# Editing an antibody against a helix-turn-helix protein

The binder covered a surface made up of the target's first helix, the loops on either side of it, the end of a later helix and a stretch near the C-terminus. The target was a helix-turn-helix protein from the Terrabacteria group, possibly one domain of it, and the binder was an antibody Fv.

Target sequence: MIKSEPRLWLIEKRGANNQQEVASKAGIDRSFYSQIENGSRNPSVNTAKKIAKALNFEWTLFFNQYGGDRQQ

Starting design: VH: EVQLVQSGAEVKKPGESLKISCKGSGYTNTSGLIGWVRQMPGKGLEWMGIIAIDYGIERYSPSFQGQVTISADKSITTAYLQWSSLKASDTAMYYCARIYGRINLDYWGQGTLVTVSS VL: DIVMTQTPLSSPVTLGQPASISCRSSQSLLTGFGNTQLSWLQQRPGQPPRLLIYDASKRASGVPDRFSGSGAGTDFTLKISRVEAEDVGVYYCMQTLPLLRTFGGGTKVEIK

Backbone model:
Amino acid sequence: MIKSEPRLWLIEKRGANNQQEVASKAGIDRSFYSQIENGSRNPSVNTAKKIAKALNFEWTLFFNQYGGDRQQ
Amino acid sequence: EVQLVQSGAEVKKPGESLKISCKGSGYTNTSGLIGWVRQMPGKGLEWMGIIAIDYGIERYSPSFQGQVTISADKSITTAYLQWSSLKASDTAMYYCARIYGRINLDYWGQGTLVTVSS
Amino acid sequence: DIVMTQTPLSSPVTLGQPASISCRSSQSLLTGFGNTQLSWLQQRPGQPPRLLIYDASKRASGVPDRFSGSGAGTDFTLKISRVEAEDVGVYYCMQTLPLLRTFGGGTKVEIK
């Protein structure tokens, strides 16, 4: 269940915004965003797209080796 | 305003341990990553690794994995770079820098000169 | 591992004349949102590095407009339209893709 580390690249993308601001822009609960950021939950493609739009990055970063979980 | 203040210069002998610090202040939000950069005498910049102070989670560049330890104390907004056994080849200037949003690396510490000689 | 290659290694310039520094990445730095994860740093003698340009072409706060960045994909250029004495130093390009940065080898700008 909780095997992933916090998504450091996502913390970087969040920048000056707090988690509530990002969650509001993405249209998801703050607690859900927090779980995605700390690695305890994985986003669906739809959720990844919403977060990526809110923070202006490519949603595929959640799923590729350069911006995804645990860089190789 | 954001400031990164590093600990003072160090003169050490091979085999000694060392822990240098990078203290942040002036943050209006609680998040961010601190990166460590090495500059050997007369050489360019090398990325060593990063840490998220709030989570205490770090990531190393491959060439530095196992060579140094990056850590943090979030209660005082401080990142650390640490050697268990210094080598003469560790002689360098060490910088910390804040990674923050898309702009990132917008604030740099003043540097910590580490000299390791017999 | 994204390799950044800078040329020239040294750029002696007459005061008031332009300087041009090139940087090439081994992989595209262009994102799907059309921004480019490339920064330029300036390191004056005896000082820490300073951010000049981010997103390939955007000047950081307080950076004079004689500094400009251009390029996309893999080939990038930093230009100084009229070199001043305070521009002496070493300039580095840096890729800013998450999480592990890599730097170019640096270009020393000096007054001849």

All structures and outcomes were computed, and none was measured in an experiment. Each mutant was compared with the baseline, the best design up to that point. Binder residues are marked heavy or light and numbered sequentially along each chain.

## The heavy-chain loops and the light-chain rim

The first edit, heavy Y55→Q, replaced a tyrosine that lay against target P6, I11 and N38 and hydrogen-bonded to E37. Carrying it, the binder was predicted to attach less firmly. The mutant could not be placed reliably, but glutamine probably lacked the ring's broad packing surface.

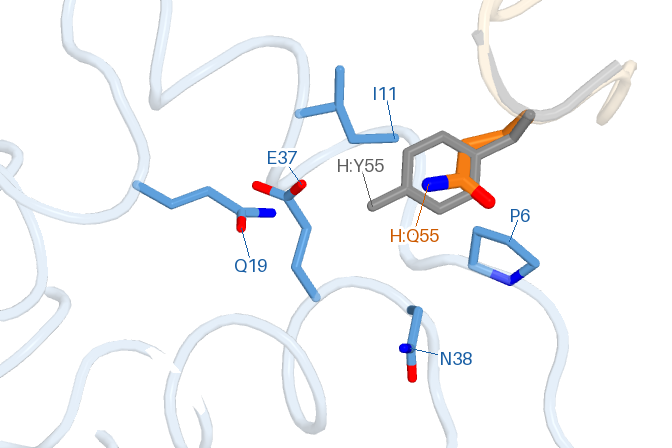
Heavy Y55→Q laid onto the baseline's pose, with the old side chain gray, the new one orange, and target P6, I11, E37 and N38 blue. Throughout, dashed lines are the polar contacts of just the one model drawn; the text follows the consensus of the predictions, so the two can differ.

Heavy Y100→V shortened a side chain resting on target G15 and A16. It kept predicted affinity near baseline and was set aside. Valine still touched A16, suggesting that a ring was unnecessary, although heavy N29 lost its hydrogen bond to target A16 and light L99 left target W9.

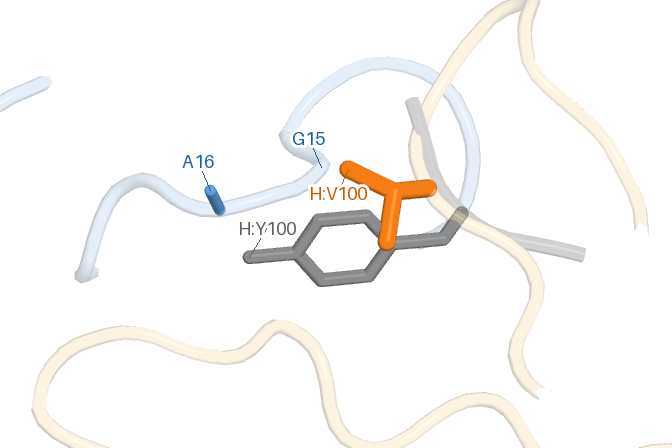
Heavy Y100→V beside target G15 and A16.

Light Q27→L replaced a glutamine that hydrogen-bonded to target Y66. For this mutant, predicted affinity rose, and it became the baseline. Leucine found no lasting partner on the target, so the contacts did not explain the gain.

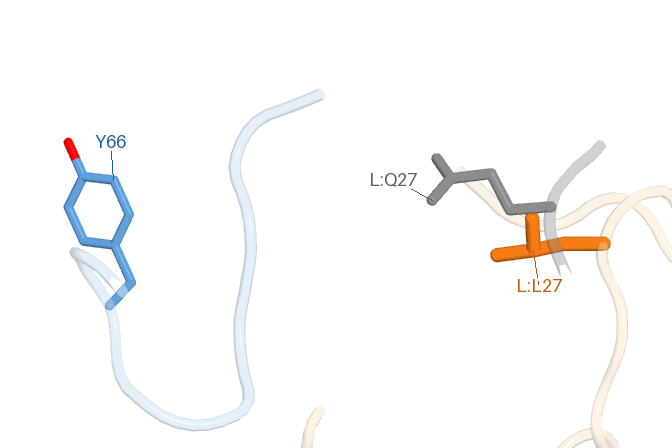
Light Q27→L beside target Y66.

## The first helix and the loops around it

The next mutant combined heavy L33→P + light N35→H + light L99→S. Heavy L33 had touched target I11 and E12, light L99 had covered target L8 and W9, and light N35 had no regular partner. When these edits were introduced, modelled binding held about steady, and none was kept. The binder shifted: proline met target I11 and G15, histidine grazed N56, and serine lay against D69 and R70. New heavy-chain contacts with target A16 and N17 may have offset those lost at L8 and E12.

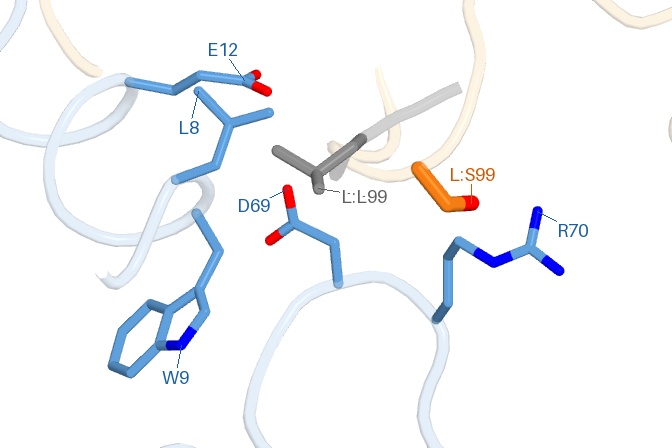
Light L99→S with target L8, W9, D69 and R70.

Heavy S31→Q lengthened a residue that hydrogen-bonded to target R14. The prediction: essentially no change in binding, so serine stayed. Glutamine only skimmed target R14 through N18, while a backbone hydrogen bond from light G32 to target E58 perhaps made up for the lost one.

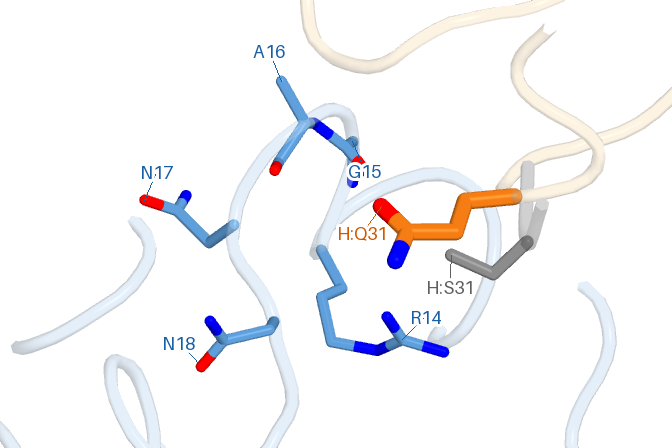
Heavy S31→Q along target R14 through N18.

Heavy G101→K added a long, charged side chain where glycine had made a backbone-to-backbone hydrogen bond with target E12. With this edit, the complex was expected to be far less stable, and glycine was retained. No dependable structure emerged. The close approach of the two backbones may have left no room for lysine, or the loop may have needed glycine's flexibility.

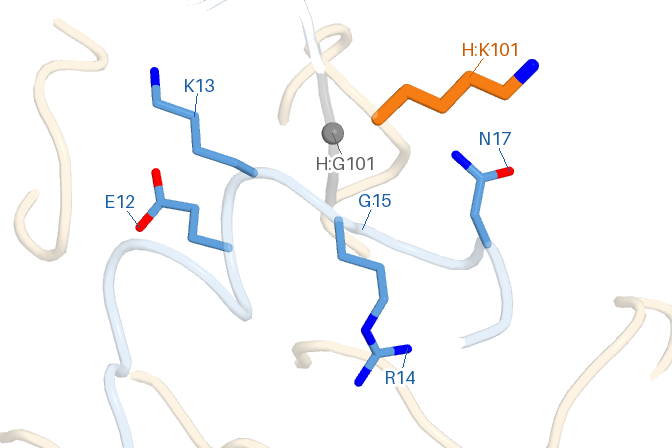
Heavy G101→K near target E12, K13, R14 and G15.

Light F33→V trimmed a ring lying across target N56, F57 and E58. Carrying valine, the binder was predicted to attach more firmly, and this mutant became the baseline. Valine touched the same residues, and light L97 gained contact with target Q71. A compact hydrophobic group probably fitted this loop more comfortably.

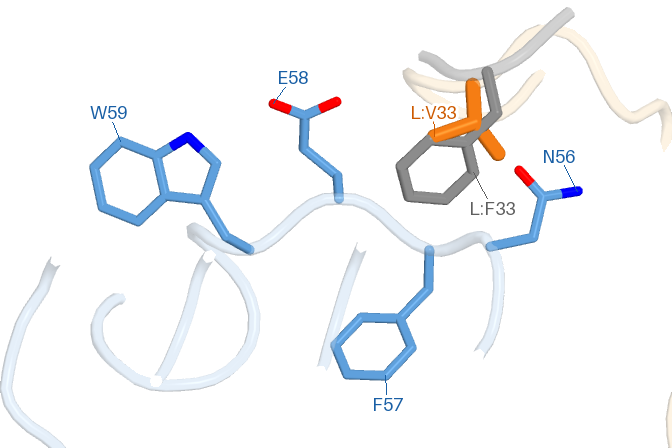
Light F33→V against target N56, F57 and E58.

Heavy A52→M + heavy I99→R + light V33→Y enlarged three side chains. The alanine had brushed target L8 and I11, the isoleucine had rested on E12, and the valine had covered N56 through E58. Against the baseline, the combination lowered predicted affinity sharply and was discarded. Its position on the target was uncertain. Crowding was a plausible cause, but no single edit could be blamed.

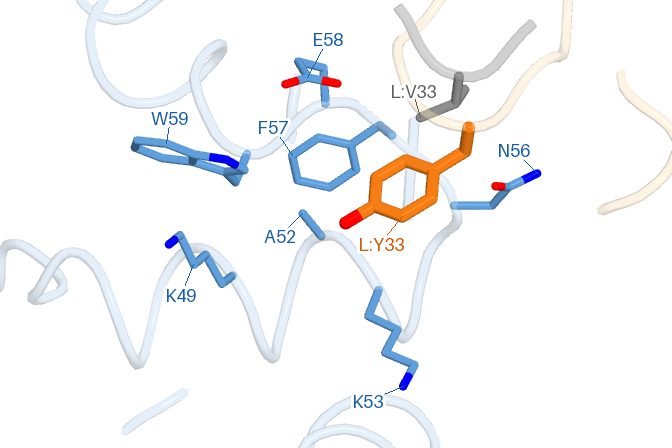
Light V33→Y with target A52, N56, F57 and E58.

## The heavy chain over target P6, L8 and I11

Heavy G32→Y + heavy I57→S + heavy Y100→V came next. The glycine had no persistent contact, the isoleucine had touched target P6 and L8, and the tyrosine had covered G15 and A16. For this mutant, predicted affinity rose, and all three edits entered the baseline. The new tyrosine made no stable contact, serine kept target P6, and valine kept G15. Light L99 gained a backbone hydrogen bond to target E12, while light L97 left target Q71. Heavy Y100→V alone had been neutral in an earlier baseline, hinting that the other edits or the combination mattered.

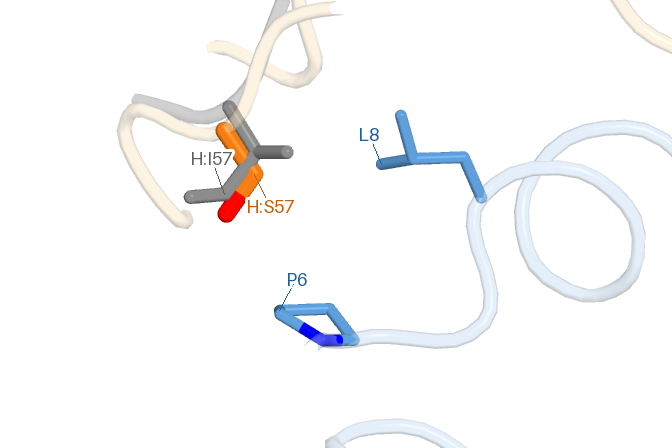
Heavy I57→S beside target P6 and L8.

Heavy Y55→L removed the ring that touched target P6, I11, E37 and N38, along with its hydrogen bond to E37. When it was introduced, modelled binding declined, so tyrosine stayed. Leucine reached only P6, and light L99 lost its bond to target E12. Since neither polar glutamine nor hydrophobic leucine matched tyrosine, this site probably used both ring and hydroxyl.

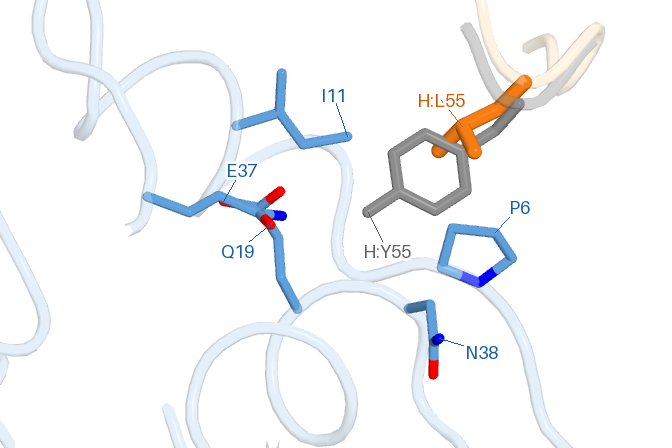
Heavy Y55→L with target P6, I11, E37 and N38.

Heavy S57→Q extended a residue that touched target P6. The computed result: about the same binding, leaving the baseline unchanged. Glutamine reached both P6 and L8, but light L99 lost its bond to target E12, and the two effects may have cancelled.

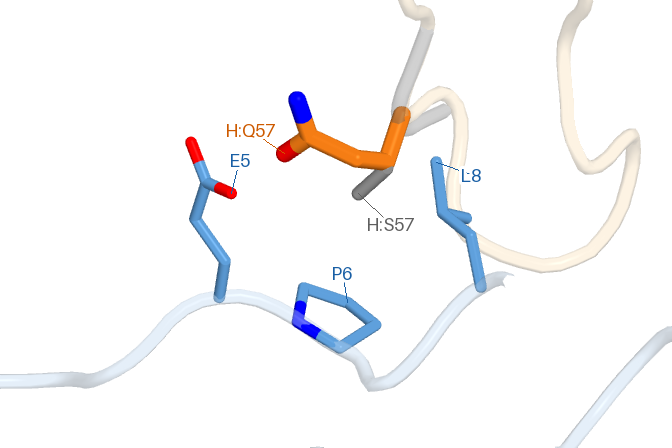
Heavy S57→Q near target E5, P6 and L8.

Heavy L33→F put a ring where leucine had sat against target I11 and E12. With this edit, the complex was expected to be much less stable, and the mutant was dropped. Phenylalanine kept those contacts and added L8, but heavy G101 lost its backbone bond to target E12. The ring probably pushed the backbones apart, costing more than the extra packing returned.

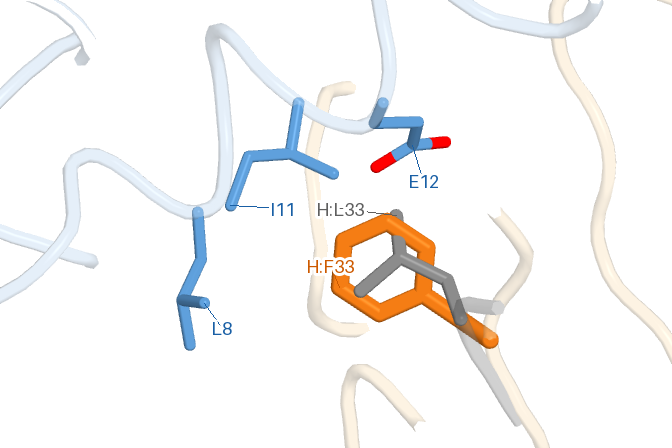
Heavy L33→F against target L8, I11 and E12.

## The target's tail and the charged side of the first helix

Light P98→Q replaced a proline that only grazed target W9, E12 and K13. Carrying glutamine, the binder was predicted to attach more firmly, and the edit was kept. Glutamine lay against target R70, light L97 regained target Q71, heavy A52 met target L8, and heavy R59 hydrogen-bonded to the backbone of target P6. Light L99 gave up target W9 and E12. Removing proline's backbone constraint may have let both chains settle differently.

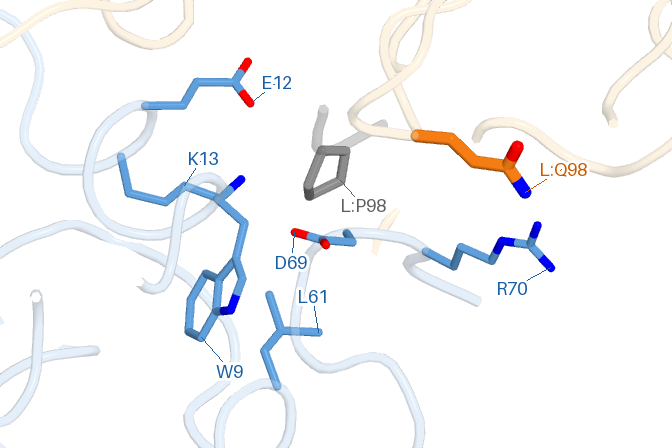
Light P98→Q with target W9, E12, K13 and R70.

In heavy S31→R + light L27→Q + light Q98→L, the old serine had lightly touched target I11, R14 and G15, the leucine had brushed Q72, and the glutamine had rested on R70. Against the baseline, these edits lowered predicted affinity and were not kept. Light L98 still met target R70, and light Q27 grazed target Q71, while heavy R31 pressed against target R14. Repulsion between those two arginines was a likely cost, though undoing the earlier light Q27→L could also have contributed.

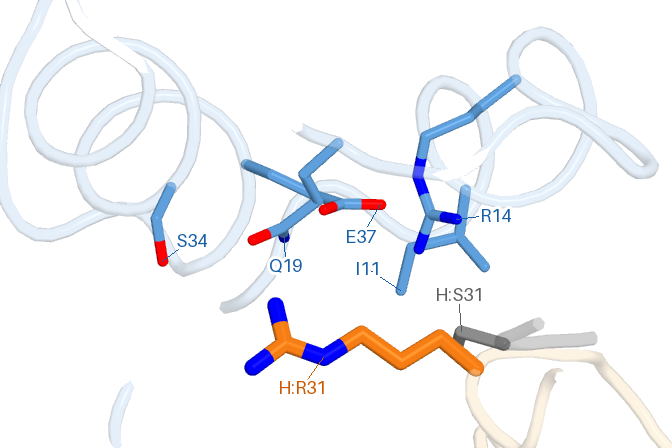
Heavy S31→R near target I11, R14 and E37.

Heavy I99→V removed one carbon from a side chain lying against target E12. For this mutant, predicted affinity stayed roughly level, and isoleucine remained. Valine preserved the contact, and heavy N104 gained a hydrogen bond to target E12. Either branched side chain appeared to fit.

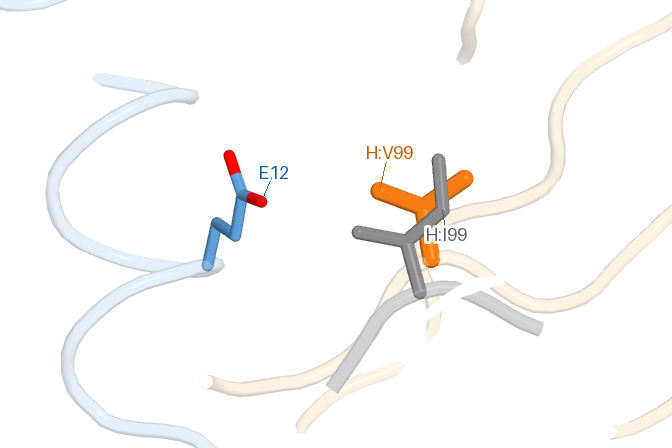
Heavy I99→V beside target E12.

Light L100→R placed a charge at a position with no sustained target contact. When it was introduced, modelled binding declined, and the baseline stood. Arginine found no partner on the target either, and light L99 regained target W9, so the contacts left the decline unexplained.

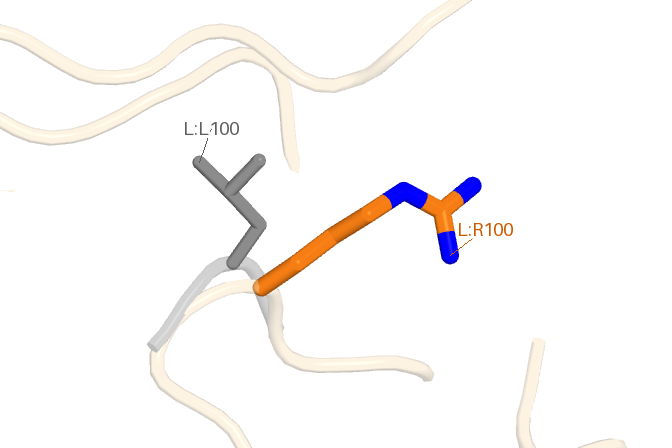
Light L100→R, with no target residue close enough to be drawn.

## The whole interface

The best design was the baseline established by light P98→Q, and it was predicted to bind far better than the start. It carried heavy G32→Y + heavy I57→S + heavy Y100→V + light Q27→L + light F33→V + light P98→Q.

Final design: VH: EVQLVQSGAEVKKPGESLKISCKGSGYTNTSYLIGWVRQMPGKGLEWMGIIAIDYGSERYSPSFQGQVTISADKSITTAYLQWSSLKASDTAMYYCARIVGRINLDYWGQGTLVTVSS VL: DIVMTQTPLSSPVTLGQPASISCRSSLSLLTGVGNTQLSWLQQRPGQPPRLLIYDASKRASGVPDRFSGSGAGTDFTLKISRVEAEDVGVYYCMQTLQLLRTFGGGTKVEIK

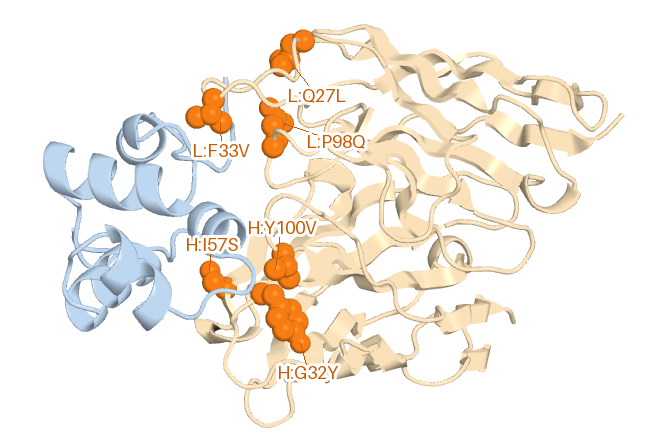
The final complex, with the target pale blue, the binder pale orange and the side chains that differ from the start as orange spheres.

The predictions favored a close fit around target E12: glycine at heavy 101 for the backbone bond, leucine at heavy 33, and a branched hydrophobic residue at heavy 99. They also favored tyrosine at heavy 55, spanning target P6, I11 and N38 and bonding to E37. Two arginines, never edited, supplied salt bridges: light R101 to target E12, and heavy R59 to target E5 and D69.

Farther out, the predictions preferred compact valine at light 33, leucine over glutamine at light 27, and glutamine over proline at light 98, where the loop from light L97 to L99 met the target's tail. Heavy 57 and 100 tolerated smaller side chains. The predictions argued against bulk at heavy 33 or 101, loss of the heavy 55 tyrosine, arginine at light 100 and, less certainly, a positive charge facing target R14.